The target was an acetyltransferase (ribosomal protein N-acetylase) from Pseudomonadota.

Target sequence: MTITLRAVTHSNYEDVCDLEVLEEQKEFVADNTWSIVEASFNPHYQTRAIYNDDELVGFIMWVPETDTRVSIWRLMIHYTQQQKGYGKQAIMLAIEEIKQISTVSEIEVCYDTENVQISKFYQKLGFVEEGMDEDGDDMLAVLKV

Starting minibinder sequence: SSALDLMRLNKKVSDPAAKRRIRALLREYLDVFFAEEVEGGATEASRERKEELVEEIMEIIEEYAN

Modelled complex:
């Protein structure tokens, strides 16, 4: 079993849009259809479909905030595929892609403070919570690279 | 951009039927967008359809966001 990140294209976007999380997670996880539409207006946004071998299992999106900081805005795994380490592997692959950008020194994540599962996941990866965003809606956490 | 304003305002839509309408329109938007990829670019018709879809989505958001 090998986790890979692939482009979102005409051949897979419908399946990516159809990925779902558990009902109780939907308040914390943005709809993939929204995210892909958002990316269509912003060419520097990076979207990836997450595959386990040839099986689509998830979606991840990151954006350059500054020359030195990239923010991972979206990560979701289809509900039947959760708790198998796929999200962890996808985020680590994304970090490796982002590190190839020579000026980048920080990777940020932004999440709802009520999303306890994702907070613990990022903490275990070495992200350090730095405080709430300007609106007070989301926690910001940073990994120095 | 107006697309970023659209995304921010959609978070304020709580009505389930309105959310479903918006999602269906966004899906149709992506159908047009990715068809352009296969067809070698946008046409006048595909640009017009995308503009219509954005306008329809904005109308729903303006009606239900407050």
């Amino acid at each position: 079993m090998t986790i890979t990140l692939r482009a979102v294209t005409h051949s897979n976007y419908e399946d990516v849009c159809d990925l779902e999380v558990l009902e109780e997670q939907k308040e914390f996880v943005a709809d993939n259809t929204w995210s892909i539409v958002e990316a269509s207006f912003n060419p520097h946004y990076q979207t990836r479909a997450i595959y386990n071998d040839d099986e689509l299992v998830g979606f991840i999106m990151w954006v350059p905030e500054t020359d030195t900081r990239v923010s991972i805005w979206r990560l979701m795994i289809h509900y039947t595929q959760q708790q198998k380490g796929y999200g962890k592997q996808a985020i680590m692959l994304a970090i490796e892609e982002i590190k190839q950008i020579s000026t980048v020194s920080e990777i940020e994540v932004c999440y709802d403070t009520e999303n306890v599962q994702i907070s613990k996941f990022y903490q275990k990866l070495g992200f350090v919570e730095e405080g709430m965003d300007e609106d007070g809606d989301d926690m910001l956490a940073v990994l120095k690279v | 951009s107006s697309a970023l304003d659209l995304m921010r305002l959609n978070k304020k839509v709580s009505d389930p039927a309105a959310k479903r309408r918006i999602r269906a329109l966004l899906r149709e938007y992506l159908d047009v967008f990715f068809a352009e990829e296969v067809e070698g670019g946008a046409t006048e018709a595909s640009r017009e359809r995308k503009e219509e879809l954005v306008e329809e989505i904005m109308e729903i958001i303006e009606e239900y966001a407050n």

Every structure and binding outcome described here was computed, and none was measured.

## Variant 1

N10D+L30M+F33M was predicted to destabilize the complex severely. In the binder's first helix, D10 lost the contact that asparagine had made with target W34. In the second, both methionines kept their predecessors' partners, and M30 added target C17. However, the binder shifted, and its A3 and M7 left target F41 and W34, respectively. The starting design remained the working design.

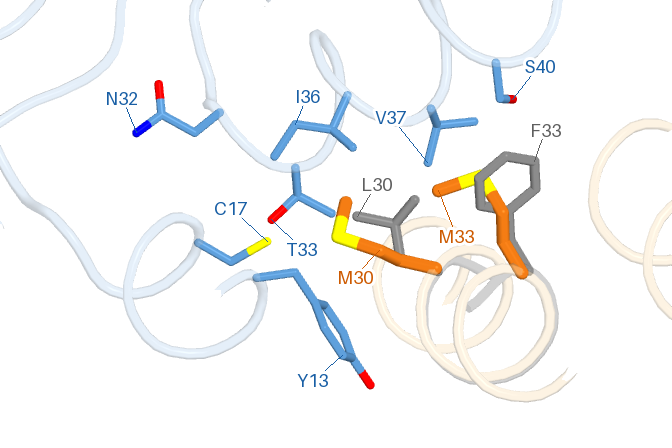
L30M and F33M near target Y13, C17, I36, V37 and S40, with old side chains gray, new ones orange and target residues blue. Throughout, dashed lines are the polar contacts of just the one model drawn; only those that persist from model to model count as bonds in the text.

## Variant 2

With N10W+F34L+V38E, predicted affinity decreased. Binder W10 still lay against target W34. Binder F34 had spanned target V8, T9, H10, Y13 and I36, but the smaller leucine missed V8 and I36, suggesting an underfilled site. The glutamate at binder position 38 only grazed target H10, against which valine had packed.

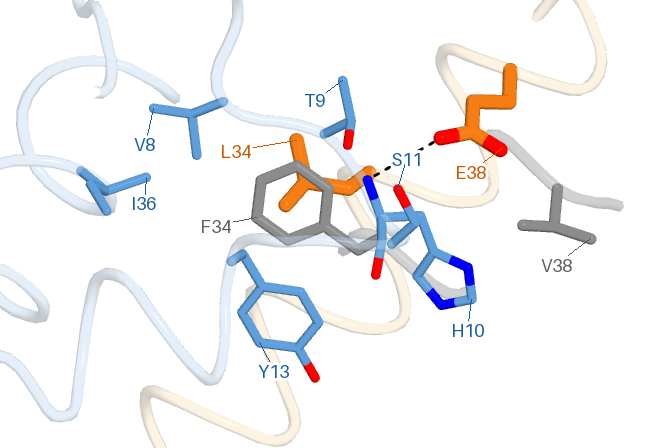
F34L and V38E with target V8, T9, H10, Y13 and I36.

## Variant 3

M7F+D31Y+F33S was predicted to be very harmful. Binder F7 retained methionine's contacts with target W34 and E38, but binder Y31 gave up aspartate's hydrogen bond to target Y13 and hardly touched it. The serine, probably too short, lost phenylalanine's packing against target S40.

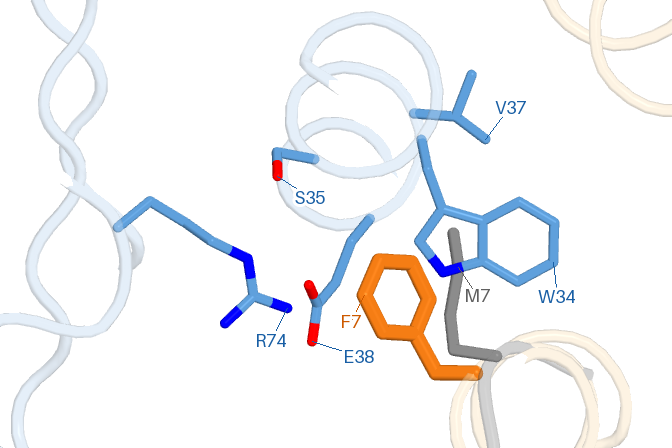
M7F with target W34, V37 and E38.

## Variant 4

Predicted affinity fell sharply with R23F+F34N+I61L, and no reliable binding arrangement emerged. The mutations removed binder R23's salt bridge to target D31 and replaced the broad ring of binder F34 with a small polar group. Binder I61, in the third helix, had only brushed target W34. Their separate effects could not be resolved.

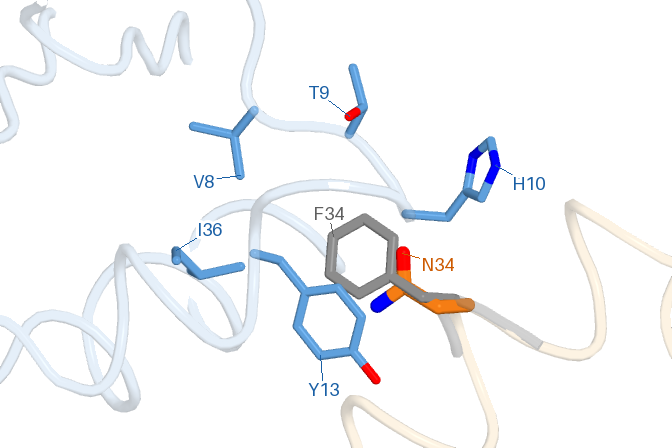
F34N with target V8, T9, H10, Y13 and I36.

## Variant 5

R23E+L30F+E37Y was predicted to destabilize the complex greatly, leaving the binder's placement uncertain. Binder L30 had nestled among target Y13, T33, I36 and V37, where a rigid ring may fit poorly. The variant also put a negative charge at a position facing target D31 and removed the glutamate that had hydrogen-bonded to the backbone of target H10.

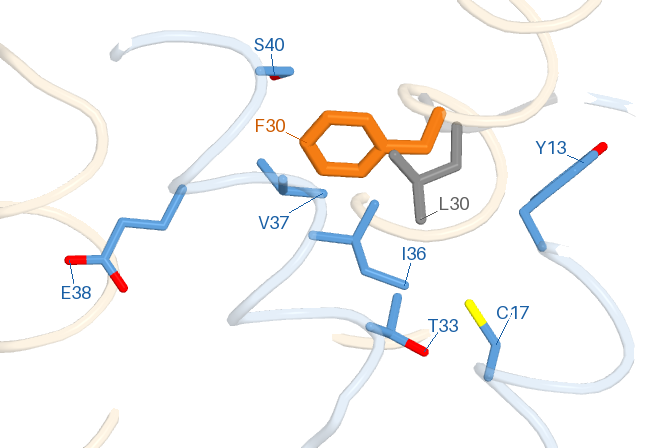
L30F, laid onto the earlier pose, with target Y13, T33, I36 and V37.

## Variant 6

For L6V+L26Y+F33L, the decrease in predicted affinity was large. Binder L6 and L26 had both touched target W34, while binder F33 had covered target S40. Shortening two of these hydrophobic side chains may have thinned the packing, but without a dependable model of the complex the cause remained open.

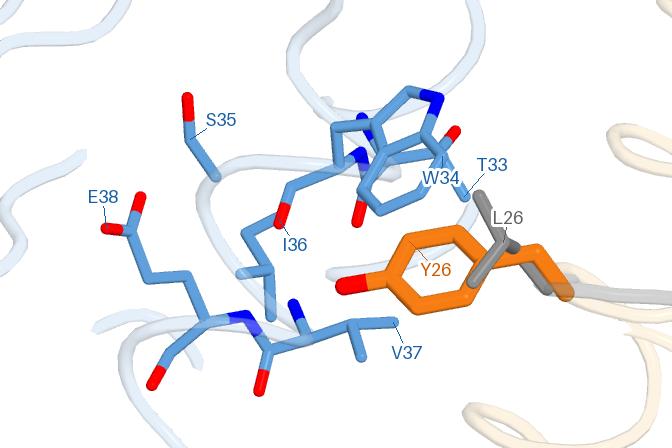
L26Y, laid onto the earlier pose, with target T33, W34 and V37.

## Variant 7

R23Q+L26F+R27E was predicted to be harmful. Binder F26 kept leucine's contacts with target W34 and V37 and added T33, to which binder Q23 also hydrogen-bonded. Both arginine salt bridges disappeared, however: binder 23 to target D31, and binder 27 to target D18. Reversing the charge near this acidic patch plausibly contributed.

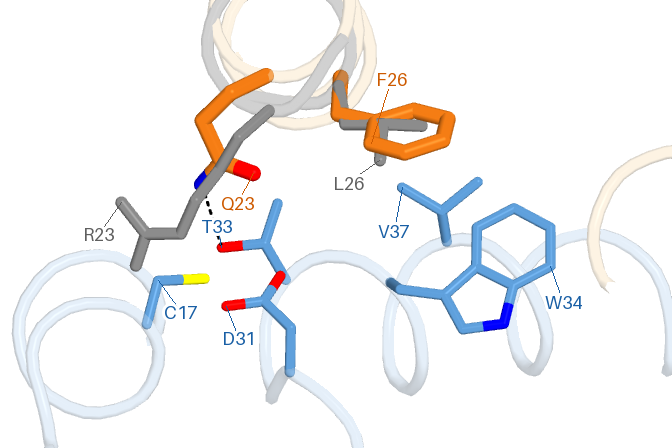
L26F and R23Q with target C17, D31, T33, W34 and V37.

## Variant 8

Although chemically conservative, I22V+L26I+E37D caused a steep decrease in predicted affinity. Binder V22 and I26 kept their contacts around target W34. The shorter binder D37 no longer reached the backbone of target H10, and binder L30 lost target T33. These modest changes did not readily explain so large an effect.

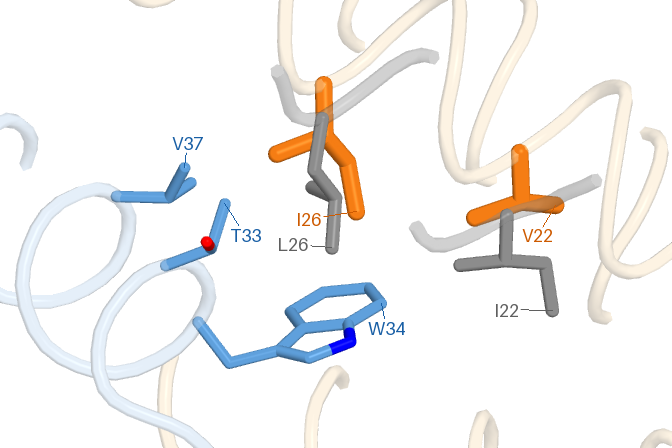
L26I and I22V with target T33, W34 and V37.

## Variant 9

L26D+R27Y+F33L was predicted to destabilize the complex. Binder L33 still touched target S40. Binder Y27 traded the salt bridge to target D18 for packing on E14, C17 and T33, while binder R23 took over that bridge. Binder D26 placed a charge against the hydrophobic target residues W34 and V37, probably at a cost in lost hydration.

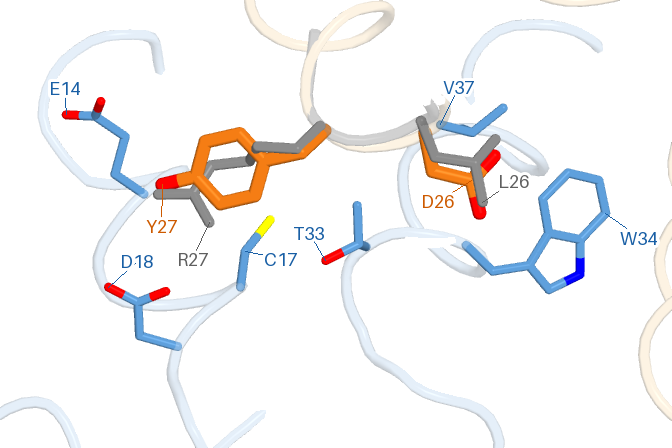
R27Y and L26D with target E14, C17, D18, W34 and V37.

## Variant 10

With N10W+V38D+E51A, predicted affinity increased, and this variant became the working design. The large ring of binder W10 reached target D31 as well as W34. Binder D38 kept valine's packing on target H10 and added a hydrogen bond, which suits a carboxylate beside histidine. Binder position 51 made no lasting contact before or after.

The first helix also changed its grip: binder L4 settled against target W34, E38 and F41, while binder A3 and L6 disengaged. N10W had also appeared in the weaker variant 2, so the gain could only be credited to the combination.

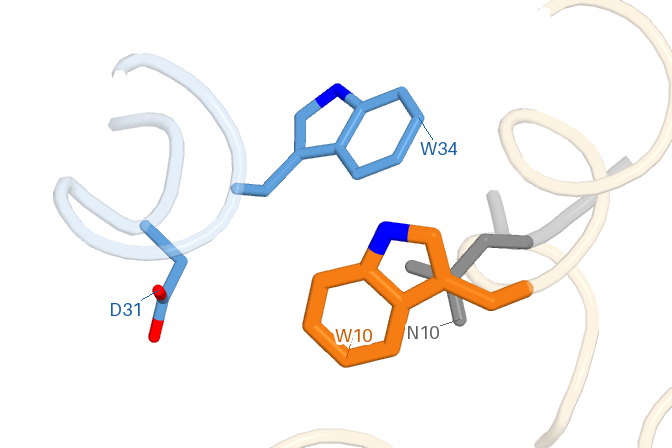
N10W with target D31 and W34.

## Variant 11

R27K+Y29K+F34W was predicted to be highly harmful, and the binder could not be placed reliably. Lysine preserved the charge that had paired with target D18, but binder position 29 lost the ring that had rested on target V37 and F41. Tryptophan may also have been too bulky for the site beside target H10 and Y13.

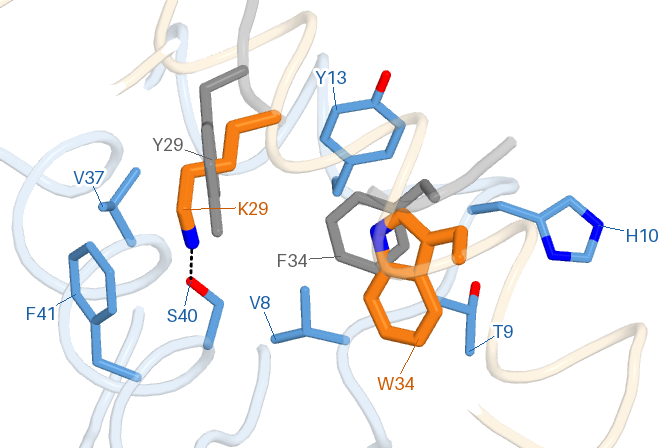
F34W and Y29K with target H10, Y13, V37 and F41.

## Variant 12

Predicted affinity decreased with L4T+R8E+W10V. Binder T4 lost all three of leucine's partners, target W34, E38 and F41. Binder R8 had packed on target W34 and formed a salt bridge with E38, and glutamate did neither. Binder V10 still touched target W34 but no longer D31. Together, the mutations apparently loosened the first helix.

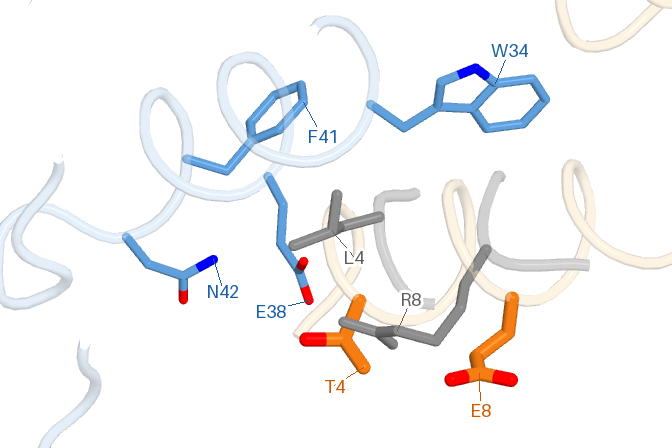
L4T and R8E with target W34, E38 and F41.

## Variant 13

L6K+R23L+D31G was predicted to stabilize the complex and was carried forward into the working design. Binder D31 had hydrogen-bonded to target Y13 but sat close to the like-charged target E14. Glycine removed that charge and bonded to Y13 through its backbone, a plausible source of the gain.

Binder L23 surrendered arginine's salt bridge to target D31 and hydrogen bond to the target C17 backbone, so both were evidently dispensable here. Binder position 6 remained out of contact, while binder K11 joined the packing on target W34.

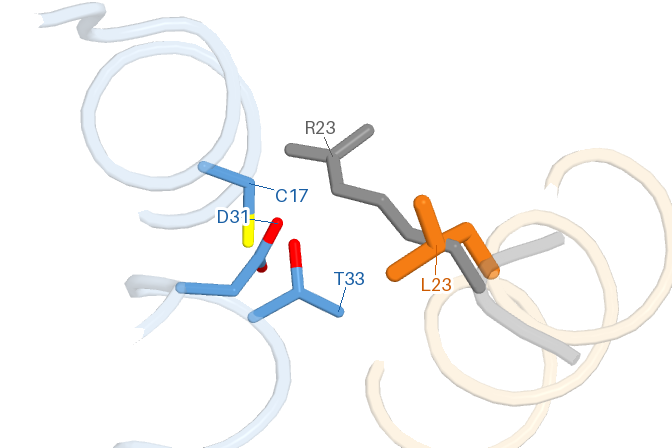
R23L with target C17, D31 and T33.

## Variant 14

L4Q+Y29I+G31L brought a large decrease in predicted affinity. The binder shifted, and its polar Q4 left leucine's site to skim target W73, C110 and D138. Binder R8 lost its salt bridge too. Binder I29 touched target V37 as well as F41, but binder L31 lacked glycine's hydrogen bond to target Y13.

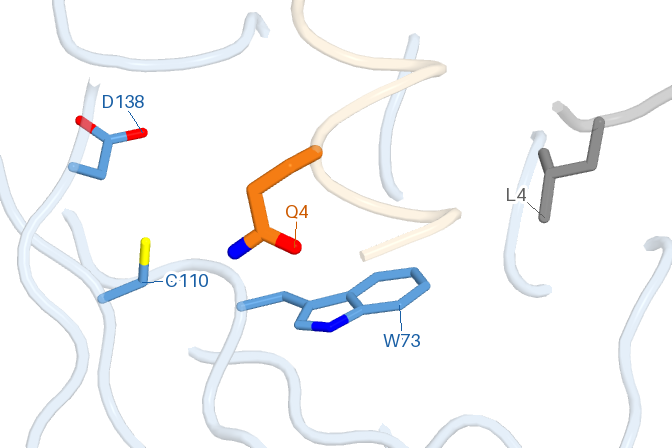
L4Q with target W73, C110 and D138, the old binder laid onto the new pose.

## Variant 15

L30F+F33M+F34H was predicted to destabilize the complex strongly and yielded no trustworthy structure. It altered three second-helix residues that had together covered target Y13, I36, V37 and S40. A bulkier side chain at binder position 30 and a smaller, more polar ring at 34 may have spoiled that fit.

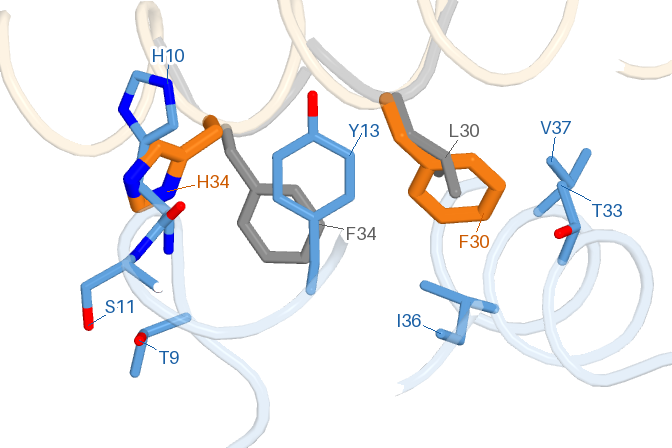
L30F and F34H, laid onto the earlier pose, with target H10, Y13, I36 and V37.

## Variant 16

Predicted affinity dropped steeply with R8L+K11L+L30E, and the binding geometry became uncertain. The leucines removed both a salt bridge to target E38 and a possible repulsion from target R74. Perhaps more importantly, binder E30 brought a charge to the largely nonpolar site formed by target Y13, I36 and V37.

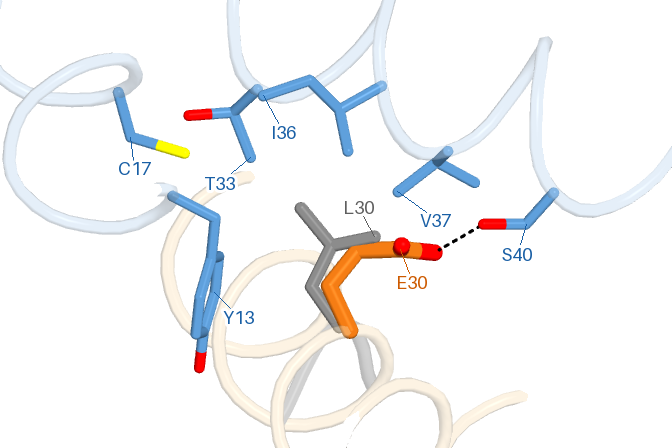
L30E with target Y13, I36 and V37.

## Variant 17

L4G+M7V+D38L was predicted to be very harmful. Binder G4 had no side chain to replace leucine's packing, and binder V7 made only glancing contacts where methionine had covered target W34 and F41. Binder L38 touched target H10 but could not hydrogen-bond through its side chain. The binder shifted, and its R8 lost both target partners.

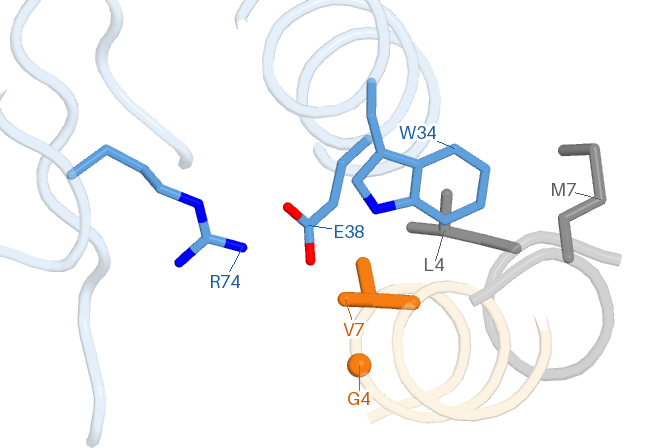
L4G and M7V with target W34, E38 and R74, the old binder laid onto the new pose.

## Variant 18

R8A+L26Y+D38E was predicted to be harmless but offered no clear gain, so it was not carried forward. Binder A8 still touched target W34, though the salt bridge was gone. Binder Y26 kept target W34 and V37, binder E38 preserved the hydrogen bond to target H10, and binder Y29 gained one to target S40. Tyrosine could thus be accommodated at position 26, despite variant 6.

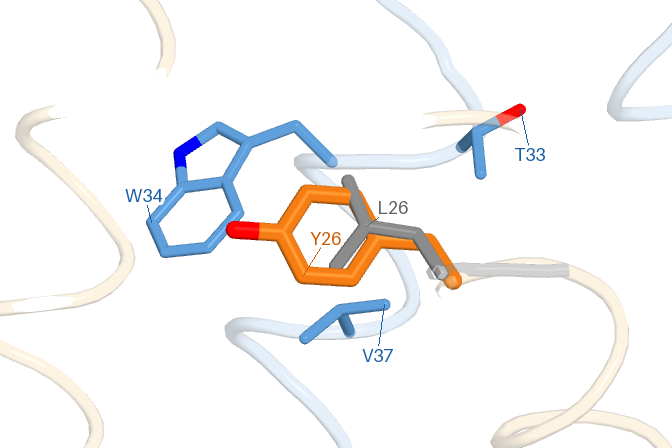
L26Y with target T33, W34 and V37.

## Variant 19

With L4K+R27Q+F34I, predicted affinity decreased greatly, and no convincing complex was modelled. The variant put a charge where binder L4 had met target W34 and F41, removed the charge that paired with target D18, and took away the ring beside target Y13. Any of these could have contributed.

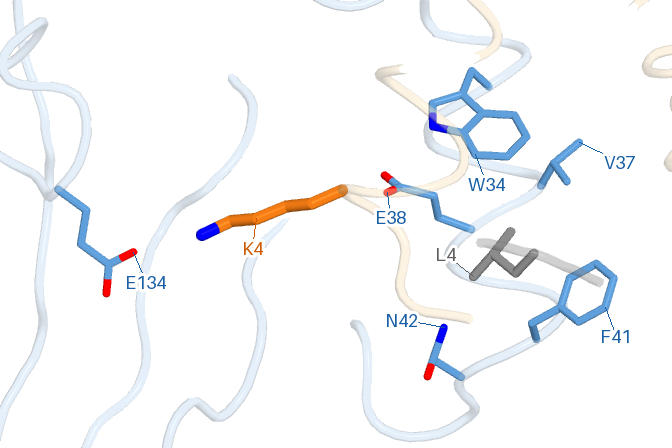
L4K, laid onto the earlier pose, with target W34, E38 and F41.

## What the predictions favor

The best design overall was variant 13, carrying L6K+N10W+R23L+D31G+V38D+E51A. Its interface was modelled with confidence, and its predicted affinity was far higher than that of the starting design.

Final sequence: SSALDKMRLWKKVSDPAAKRRILALLREYLGVFFAEEDEGGATEASRERKAELVEEIMEIIEEYAN

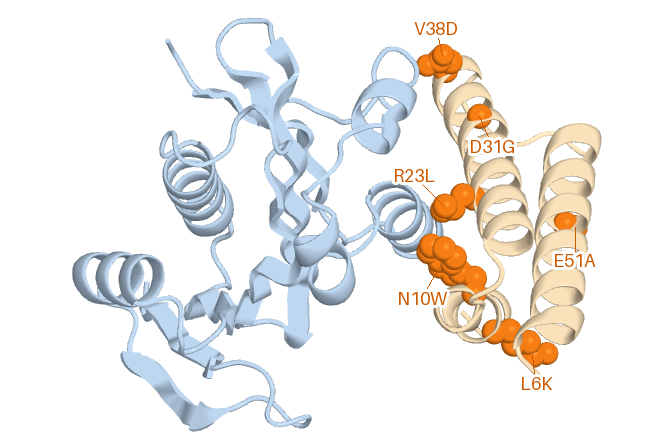
The final complex, with the target pale blue, the binder pale orange and side chains that differ from the start as orange spheres.

Because mutations always came in groups, preferences at single positions remained inferences. The predictions favored surrounding target W34 with binder L4, M7, W10 and L26, and covering target F41 with binder L4, M7 and Y29. Position 26 also accepted tyrosine in one combination. Along the second helix, they favored leucine at binder position 30 against target Y13, I36 and V37, phenylalanine at 33 over target S40, and phenylalanine at 34 against target V8, T9, H10, Y13 and I36.

Among the polar contacts, the models favored binder R27 paired with target D18, aspartate or glutamate at binder position 38 bonded to target H10, and glycine at binder position 31 beside target Y13 and E14. The salt bridges from binder R8 and R23 could each be given up in a suitable combination.

The changes to avoid were small or polar residues at binder position 4, bulky ones at 31, and replacements of binder R27, L30, F33 or F34. Every variant containing one of these, even a conservative substitution, was predicted to bind more weakly.